# Substitutions in a minibinder against a teleost C-type lectin domain-containing protein

The target sequence, possibly one domain of the full protein: MMEEEPGDLPQLSPADEEGPPGEDLEPAAYMQEDMRPGWRWQSCGGVVISGRCYQFFRGPKKAADSEFFCQDNFPNGHLASVTSRFIHQQMMNLMAQNGGYTHTWIGGFNYLKTGRFLWLDGSHWGYADWLHGEPNNTAGVEDCVEILSNGKFNDMPCWDLRAFICSYPV

The starting 69-residue minibinder: MSEEERERREVRIALRVLRETLREHRRQRAERAAAAGPGGALSPEEERELDRRHREEVRRRLREAARRQ

Co-folded model of the target and the binder:
């Protein structure tokens, strides 16, 4: 399965997971917690910040497919909001540890091409670290936001295939 | 209306539109794949056309929702 996520948990929706820890228990940020069998014993397959798990997936997926993967696989899951420099650094760490420097979707969206960016999880849009000259919306179709391999934000066509980061409360 | 309230409303609109159009895109893709015969696969050109239609439909619905404001 080079399906979606090589290093993810074996029991987390393997629809997008590549990686069988176990074969599917790929290098997560830490070991699964002990839980009673038969119950939801979800631990974070990435990093926990202020009560939210941030978890990297190789995909690749289009941005909209990524958002709804996050929603469908995790209660209240969304593409991650990068709302501070600290969170930003942690996302870059996840990308380095799990994705080999690949460009990665996050939850930013350009509403009606007005330059009004939104976080799809509803967080207030304030922090950003745009690549110089961005957002530029080349060709008028770049409404989604990625983190580049150098850590900067860039707007891109939402149909491009990328890795992605989900976040969800834990 | 505060800026925070506007953001929440716009996020709700965006997510509804994205989900509805994604469902439609998946349905259309499945129909075309089925029409392609056993083992149904779309050509790269067909995939690009569906993606373009999906993108255009997202924008159309966002504009429509904004006008009803």
């Amino acid at each position: 399965m080079m399906e979606e996520e090589p290093g993810d948990l074996p029991q987390l929706s393997p629809a997008d997971e590549e990686g069988p820890p176990g074969e599917d228990l790929e290098p997560a940020a830490y070991m699964q917690e002990d839980m009673r069998p038969g119950w939801r014993w979800q631990s974070c397959g990435g990093v926990v910040i202020s009560g939210r798990c941030y978890q990297f997936f190789r995909g690749p997926k289009k941005a909209a497919d990524s958002e709804f993967f996050c929603q469908d696989n995790f209660p209240n899951g969304h593409l991650a909001s990068v709302t501070s420099r600290f969170i930003h650094q942690q996302m870059m760490n996840l990308m380095a540890q799990n994705g080999g420097y690949t460009h990665t979707w996050i939850g930013g969206f350009n509403y009606l091409k007005t330059g009004r960016f939104l976080w799809l999880d509803g967080s207030h849009w304030g922090y950003a670290d745009w690549l110089h000259g961005e957002p530029n919306n080349t060709a008028g179709v770049e409404d989604c936001v990625e983190i580049l391999s150098n850590g900067k934000f860039n707007d891109m066509p939402c149909w491009d295939l990328r890795a992605f980061i989900c976040s969800y409360p834990v | 209306m505060s800026e925070e309230e506007r953001e929440r409303r716009e996020v709700r609109i965006a997510l509804r539109v994205l989900r509805e159009t994604l469902r439609e895109h998946r349905r259309q893709r499945a129909e075309r794949a089925a029409a392609a015969g056993p083992g149904g696969a779309l050509s790269p050109e067909e995939e690009r056309e569906l993606d373009r239609r999906h993108r255009e439909e997202v924008r159309r619905r966002l504009r429509e929702a904004a006008r009803r404001q």

Nothing was tested in an assay; all structures and effects on binding were model predictions.

The site included a target helix bearing D65, E67, F68, Q71 and D72, and a hydrophobic surface formed by F109, Y111, L112, L118 and L120. Binder helix 1 lay across both. Helix 2 shared the hydrophobic surface and also reached the target's K62, K113, G140, V141, D143 and W159. Each candidate was built on and compared with the template, meaning the best design so far.

## R26K

Variant R26K, in helix 1, was predicted to be affinity-enhancing and became the template. Lysine kept the salt bridge that arginine had made with target D65. Elsewhere, binder L18, L22 and D51 gained packing against target F109, A64 and W159, respectively, while binder R59 left target V141. The smaller charged group may have let the helices settle differently.

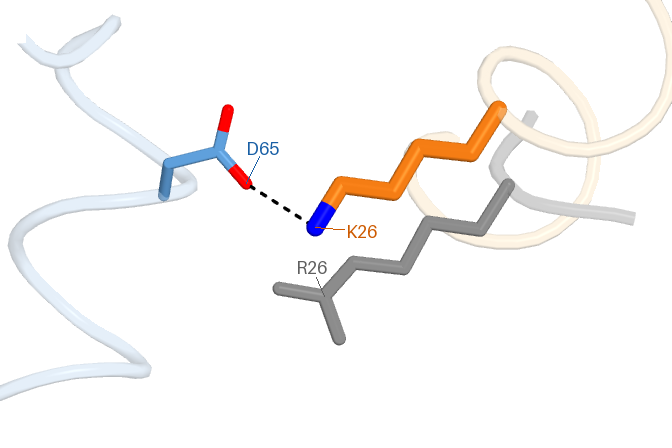
R26K beside target D65, with the old side chain gray, the new one orange and the target's residues blue. Throughout, dashed lines are the polar contacts of just the one model drawn; some don't hold up in repeat predictions, and the text doesn't count them.

## V58L

The V58L variant showed far poorer predicted binding. Neither side chain made steady target contact from this helix 2 position, yet binder R19 lost its salt bridge to target D72, and binder R29 approached the like-charged target K62. The extra bulk may have shifted the helices, disturbing the interface indirectly.

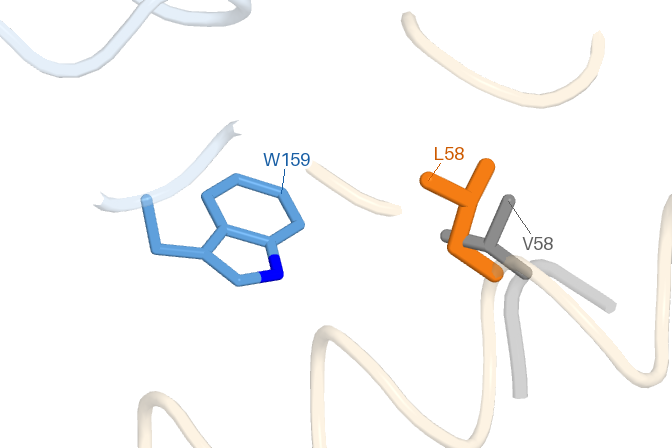
V58L shown with target W159.

## R19H

Binding-wise, the R19H variant was severely impaired in the model. From helix 1, arginine had packed against target F68, hydrogen-bonded to Q71 and formed a salt bridge with D72. Histidine retained only the F68 contact, probably because it is shorter and mostly uncharged.

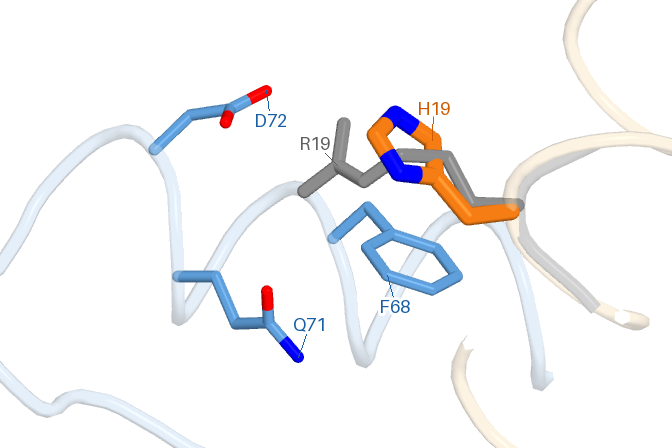
R19H beside target F68, Q71 and D72.

## E7D

E7D was flagged for a predicted affinity loss. The helix 1 glutamate had rested against target H124 and hydrogen-bonded to it. Aspartate, one methylene shorter, instead paired with target R116 and touched L118. The new salt bridge apparently did not make up for leaving H124.

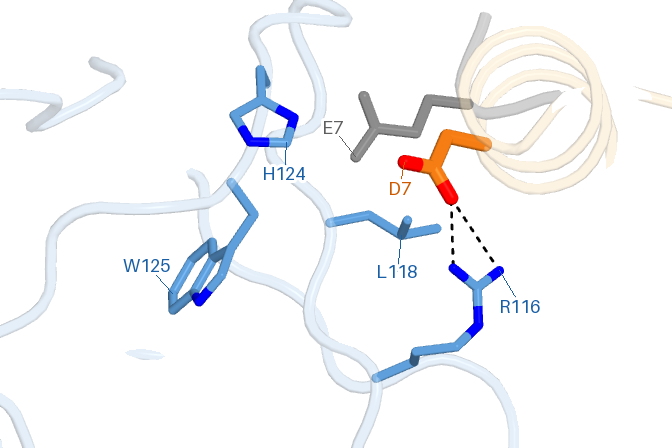
E7D among target R116, L118, H124 and W125.

## R19Y

With R19Y, predicted binding weakened sharply. The model could not place this candidate reliably, so its contacts were unknown. Tyrosine lacks the charge to pair with target D72 as arginine had, which may explain the loss.

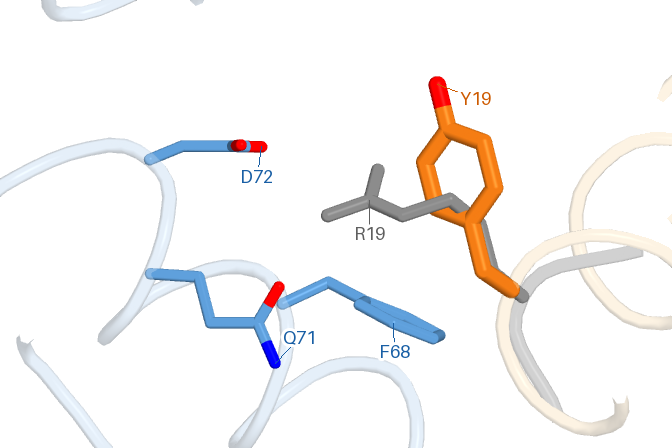
R19Y shown with target F68, Q71 and D72.

## L15Y

Variant L15Y was predicted to be strongly affinity-lowering. Leucine, in helix 1, had nestled against target E67, F68 and L120, whereas the variant had no dependable binding position. A large ring with a polar tip plausibly fitted that space poorly.

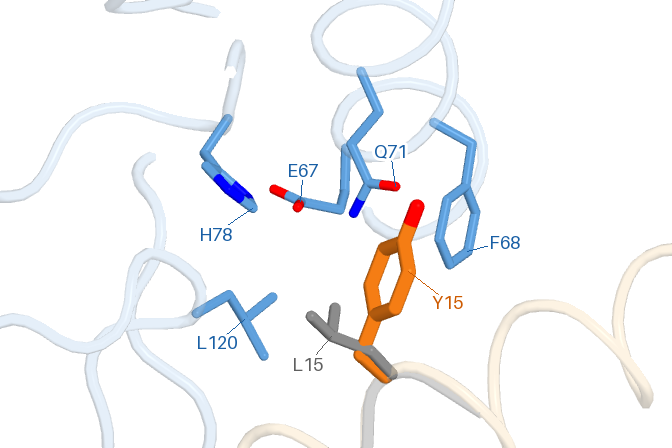
L15Y laid onto the template's pose, with target E67, F68, Q71, H78 and L120.

## L15V/K26Q/R63E

The L15V/K26Q/R63E variant showed much poorer computed binding. It shortened the binder's leucine at 15, removed the charge facing target D65 and reversed the charge of a helix 2 residue that had leaned on target L112. No reliable complex emerged, and the effects could not be separated.

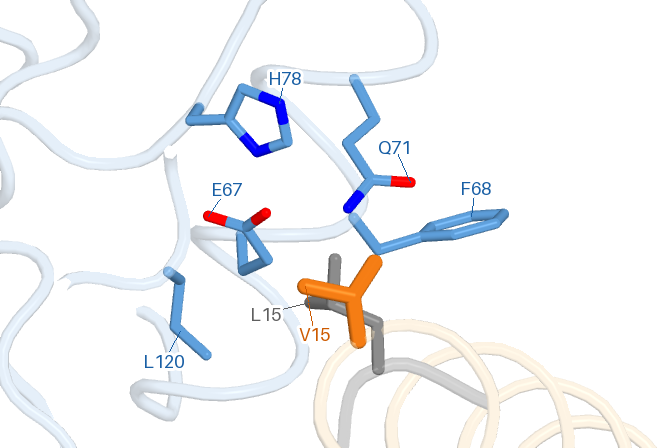
L15V among target E67, F68, Q71, H78 and L120.

## L22V/P38L/R59Q

In modelled binding, the L22V/P38L/R59Q variant was improved, and all three substitutions entered the template. In helix 2, R59 had hydrogen-bonded to the backbone of target G140 but held a positive charge near target K113. Glutamine still packed against K113 and hydrogen-bonded to target D143. Binder R55 took over the G140 bond, along with the closeness to K113.

In helix 1, V22 only grazed target A64, D65 and F68, where leucine had packed, and binder loop position 38 made no steady contact in either form. A neutral residue at 59 may have helped, but no candidate isolated it.

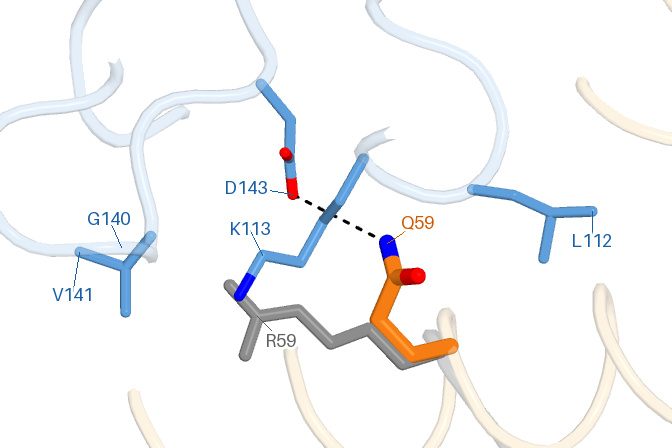
R59Q among target L112, K113, G140, V141 and D143.

## I13S/L15Y/R19M

I13S/L15Y/R19M, all in helix 1, was flagged for a large predicted affinity loss. Its placement on the target was uncertain. Binder I13 had merely brushed target Y111, so the other substitutions were likelier causes: L15Y had already fared badly alone, and methionine could not reproduce arginine's polar bonds to target Q71 and D72.

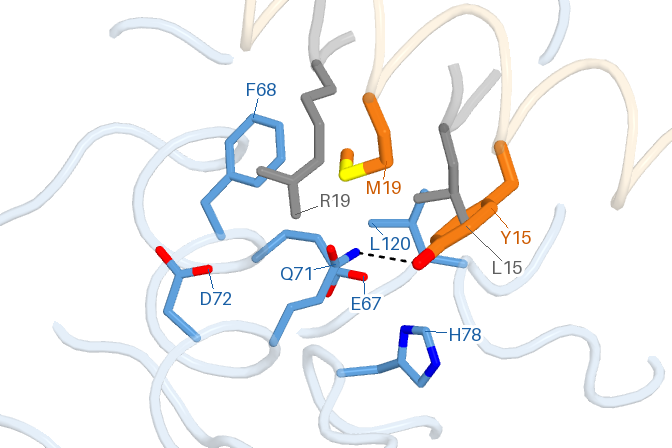
L15Y and R19M with target E67, F68, Q71, D72, H78 and L120.

## L15I/Q59F/L62F

With L15I/Q59F/L62F, computed binding weakened greatly. Binder I15 still met target E67 and L120, and binder F62 still met target F109, Y111 and L112. Phenylalanine at 59 stayed against target K113 but gave up the hydrogen bond to D143. That loss may have mattered, as may the altered shapes at 15 and 62, since keeping the same neighbours does not guarantee the same fit.

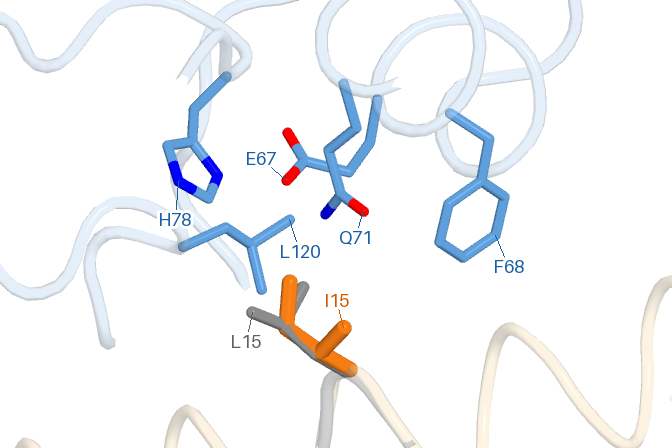
L15I among target E67, F68, Q71, H78 and L120.

## V11E

The model marked variant V11E as strongly affinity-lowering. Valine, in helix 1, had sat against target L118, L120 and G122. No trustworthy pose was found with glutamate, probably because burying a charge on this nonpolar patch strips away its water without supplying a partner.

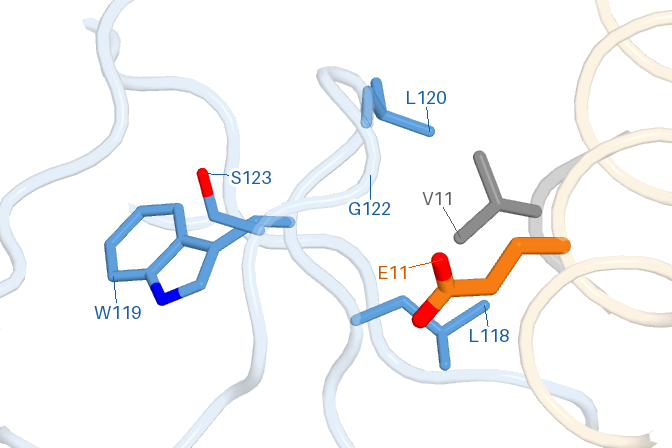
V11E laid onto the template's pose, with target L118, W119, L120, G122 and S123.

## L18I/R19K/L62M

The L18I/R19K/L62M variant showed far poorer modelled binding. Binder positions 18 and 62, one on each helix, both lost target F109 while keeping their other neighbours. Lysine at 19 touched target F68 but bonded to neither Q71 nor D72, despite its positive charge. Each seemingly conservative substitution thus shed contact, though its share of the outcome was unknown.

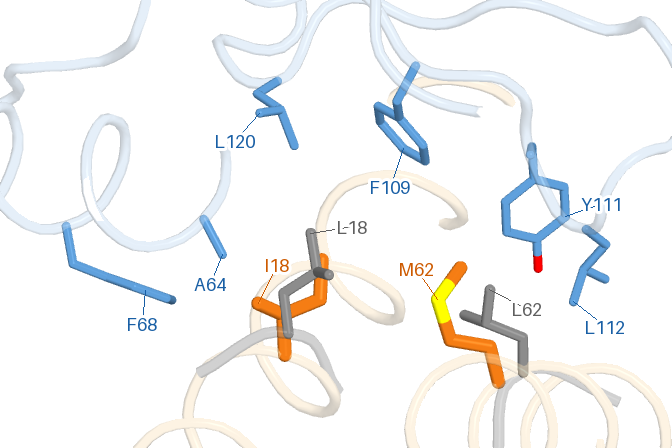
L62M and L18I with target A64, F68, F109, Y111, L112 and L120.

## R19H on the updated template

Binding-wise, R19H was again predicted to be severely impaired. Histidine lay against target F68 without engaging Q71 or D72. The same result on a different template strengthened the inference that arginine's long polar reach mattered here.

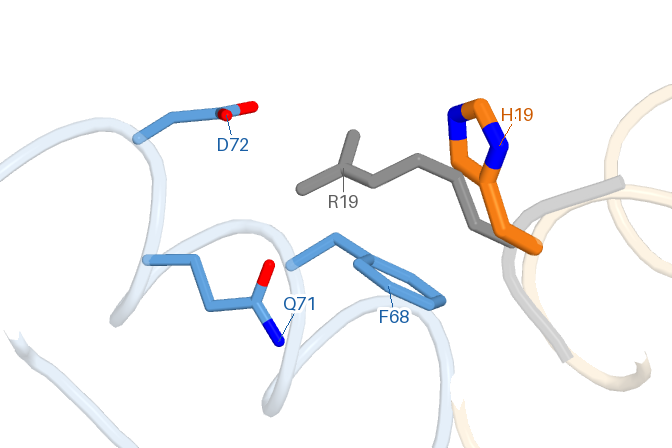
R19H beside target F68, Q71 and D72.

## V58L on the updated template

V58L was flagged for a predicted affinity loss. In this template valine lightly touched target F109, while leucine had no lasting contact. Nearby, binder R55 lost its bonds to target G140 and D143, again suggesting an indirect effect of the larger side chain.

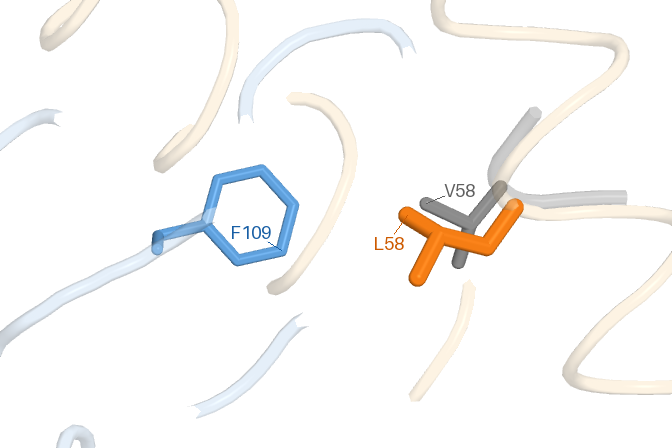
V58L shown with target F109.

## E7L

With E7L, binding weakened in the model. Glutamate had hydrogen-bonded to target H124 and the backbone of W125. The leucine side chain could do neither and only skimmed target L118, G122, S123 and H124. Together with E7D, this suggested that the position needed both length and polarity.

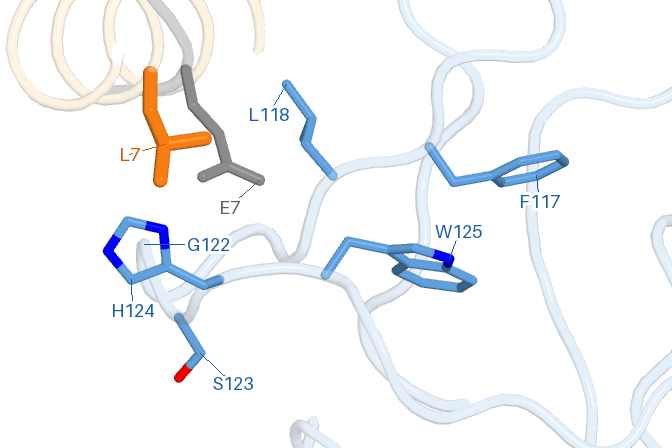
E7L with target F117, L118, G122, S123, H124 and W125.

## L15F/R19Q/D51V

Variant L15F/R19Q/D51V was computed to be strongly affinity-lowering. It enlarged the side chain facing target E67 and L120, and removed the charges that had paired with target D72 from helix 1 and K62 from helix 2. Any of these could have contributed, and the bound arrangement was too uncertain to interpret.

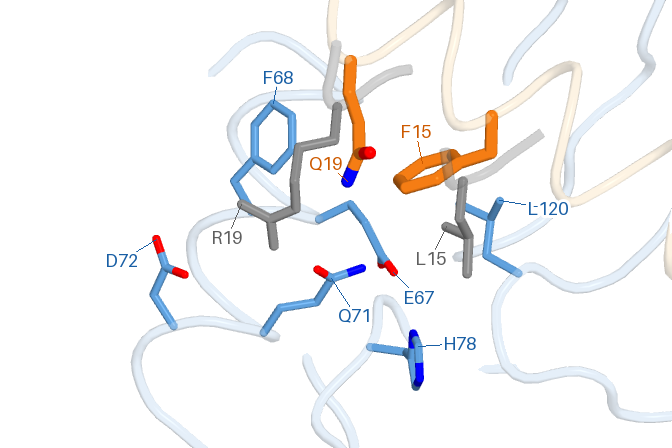
L15F and R19Q with target E67, F68, Q71, D72, H78 and L120.

## R19F

The R19F variant showed much poorer predicted binding. An aromatic ring might seem a natural partner for target F68, but no convincing complex resulted. As with histidine and tyrosine, a ring appeared unable to replace arginine's bonds to target Q71 and D72.

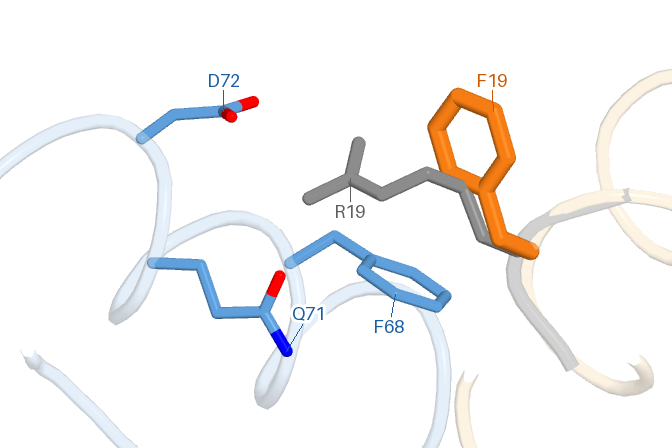
R19F beside target F68, Q71 and D72.

## R55H

Binding-wise, the R55H variant was improved in the model, and it became the template. In helix 2, arginine had bonded to target D143 and the G140 backbone, but had also put a positive charge next to target K113. Histidine gave up those bonds, kept the packing against target V141 and W159, and hydrogen-bonded to K113. Turning a repulsion into a hydrogen bond plausibly outweighed the lost salt bridge.

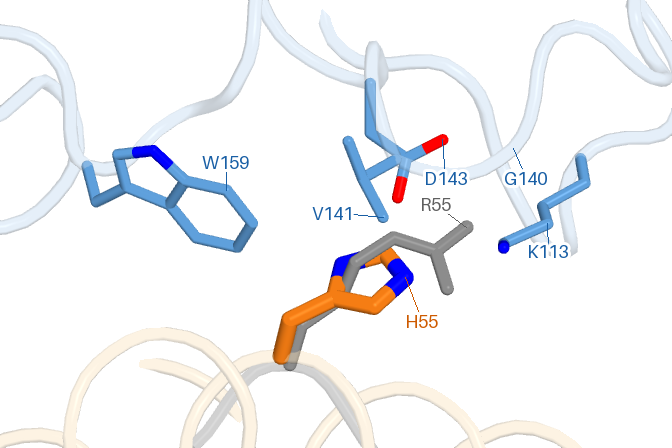
R55H among target K113, G140, V141, D143 and W159.

## The final design

The best design carried L22V/K26 in helix 1, written in full against the start as L22V/R26K/P38L/R55H/R59Q. It was predicted to bind far better than the starting design, with a confidently modelled interface.

Its sequence: MSEEERERREVRIALRVLRETVREHKRQRAERAAAAGLGGALSPEEERELDRRHHEEVQRRLREAARRQ

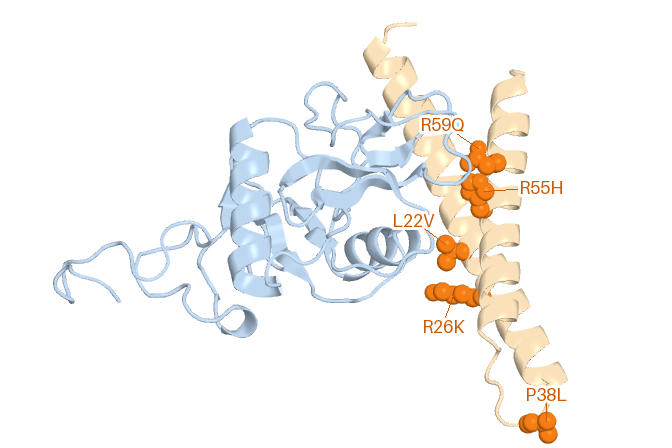
The final complex, with the target pale blue, the binder pale orange and side chains that differ from the start as orange spheres.

## What this target wants from a binder

The predictions favored a closely fitted aliphatic core: binder V11 and L15 around target L120, L18 against target F68 and F109, and L62 against target F109, Y111 and L112. A charge at 11 or tyrosine at 15 was strongly disfavored. Other replacements at 15, 18 and 62 also lost, though only combinations were tried. Valine was preferred to leucine at 58, despite little direct contact.

Around that core, the predictions favored polar side chains with enough reach: glutamate at 7 for target H124 and W125, arginine at 19 for target F68, Q71 and D72, and lysine at 26 for target D65. Every candidate that replaced binder R19 fared far worse. Binder D51 paired with target K62, but was never varied alone.

Near target K113, the predictions favored neutral hydrogen-bonding residues over arginine: histidine at 55 and, less certainly, glutamine at 59. The changes to avoid were those that crowded or charged the core, broke the polar links at 7 and 19, or placed positive charge beside the target's K113.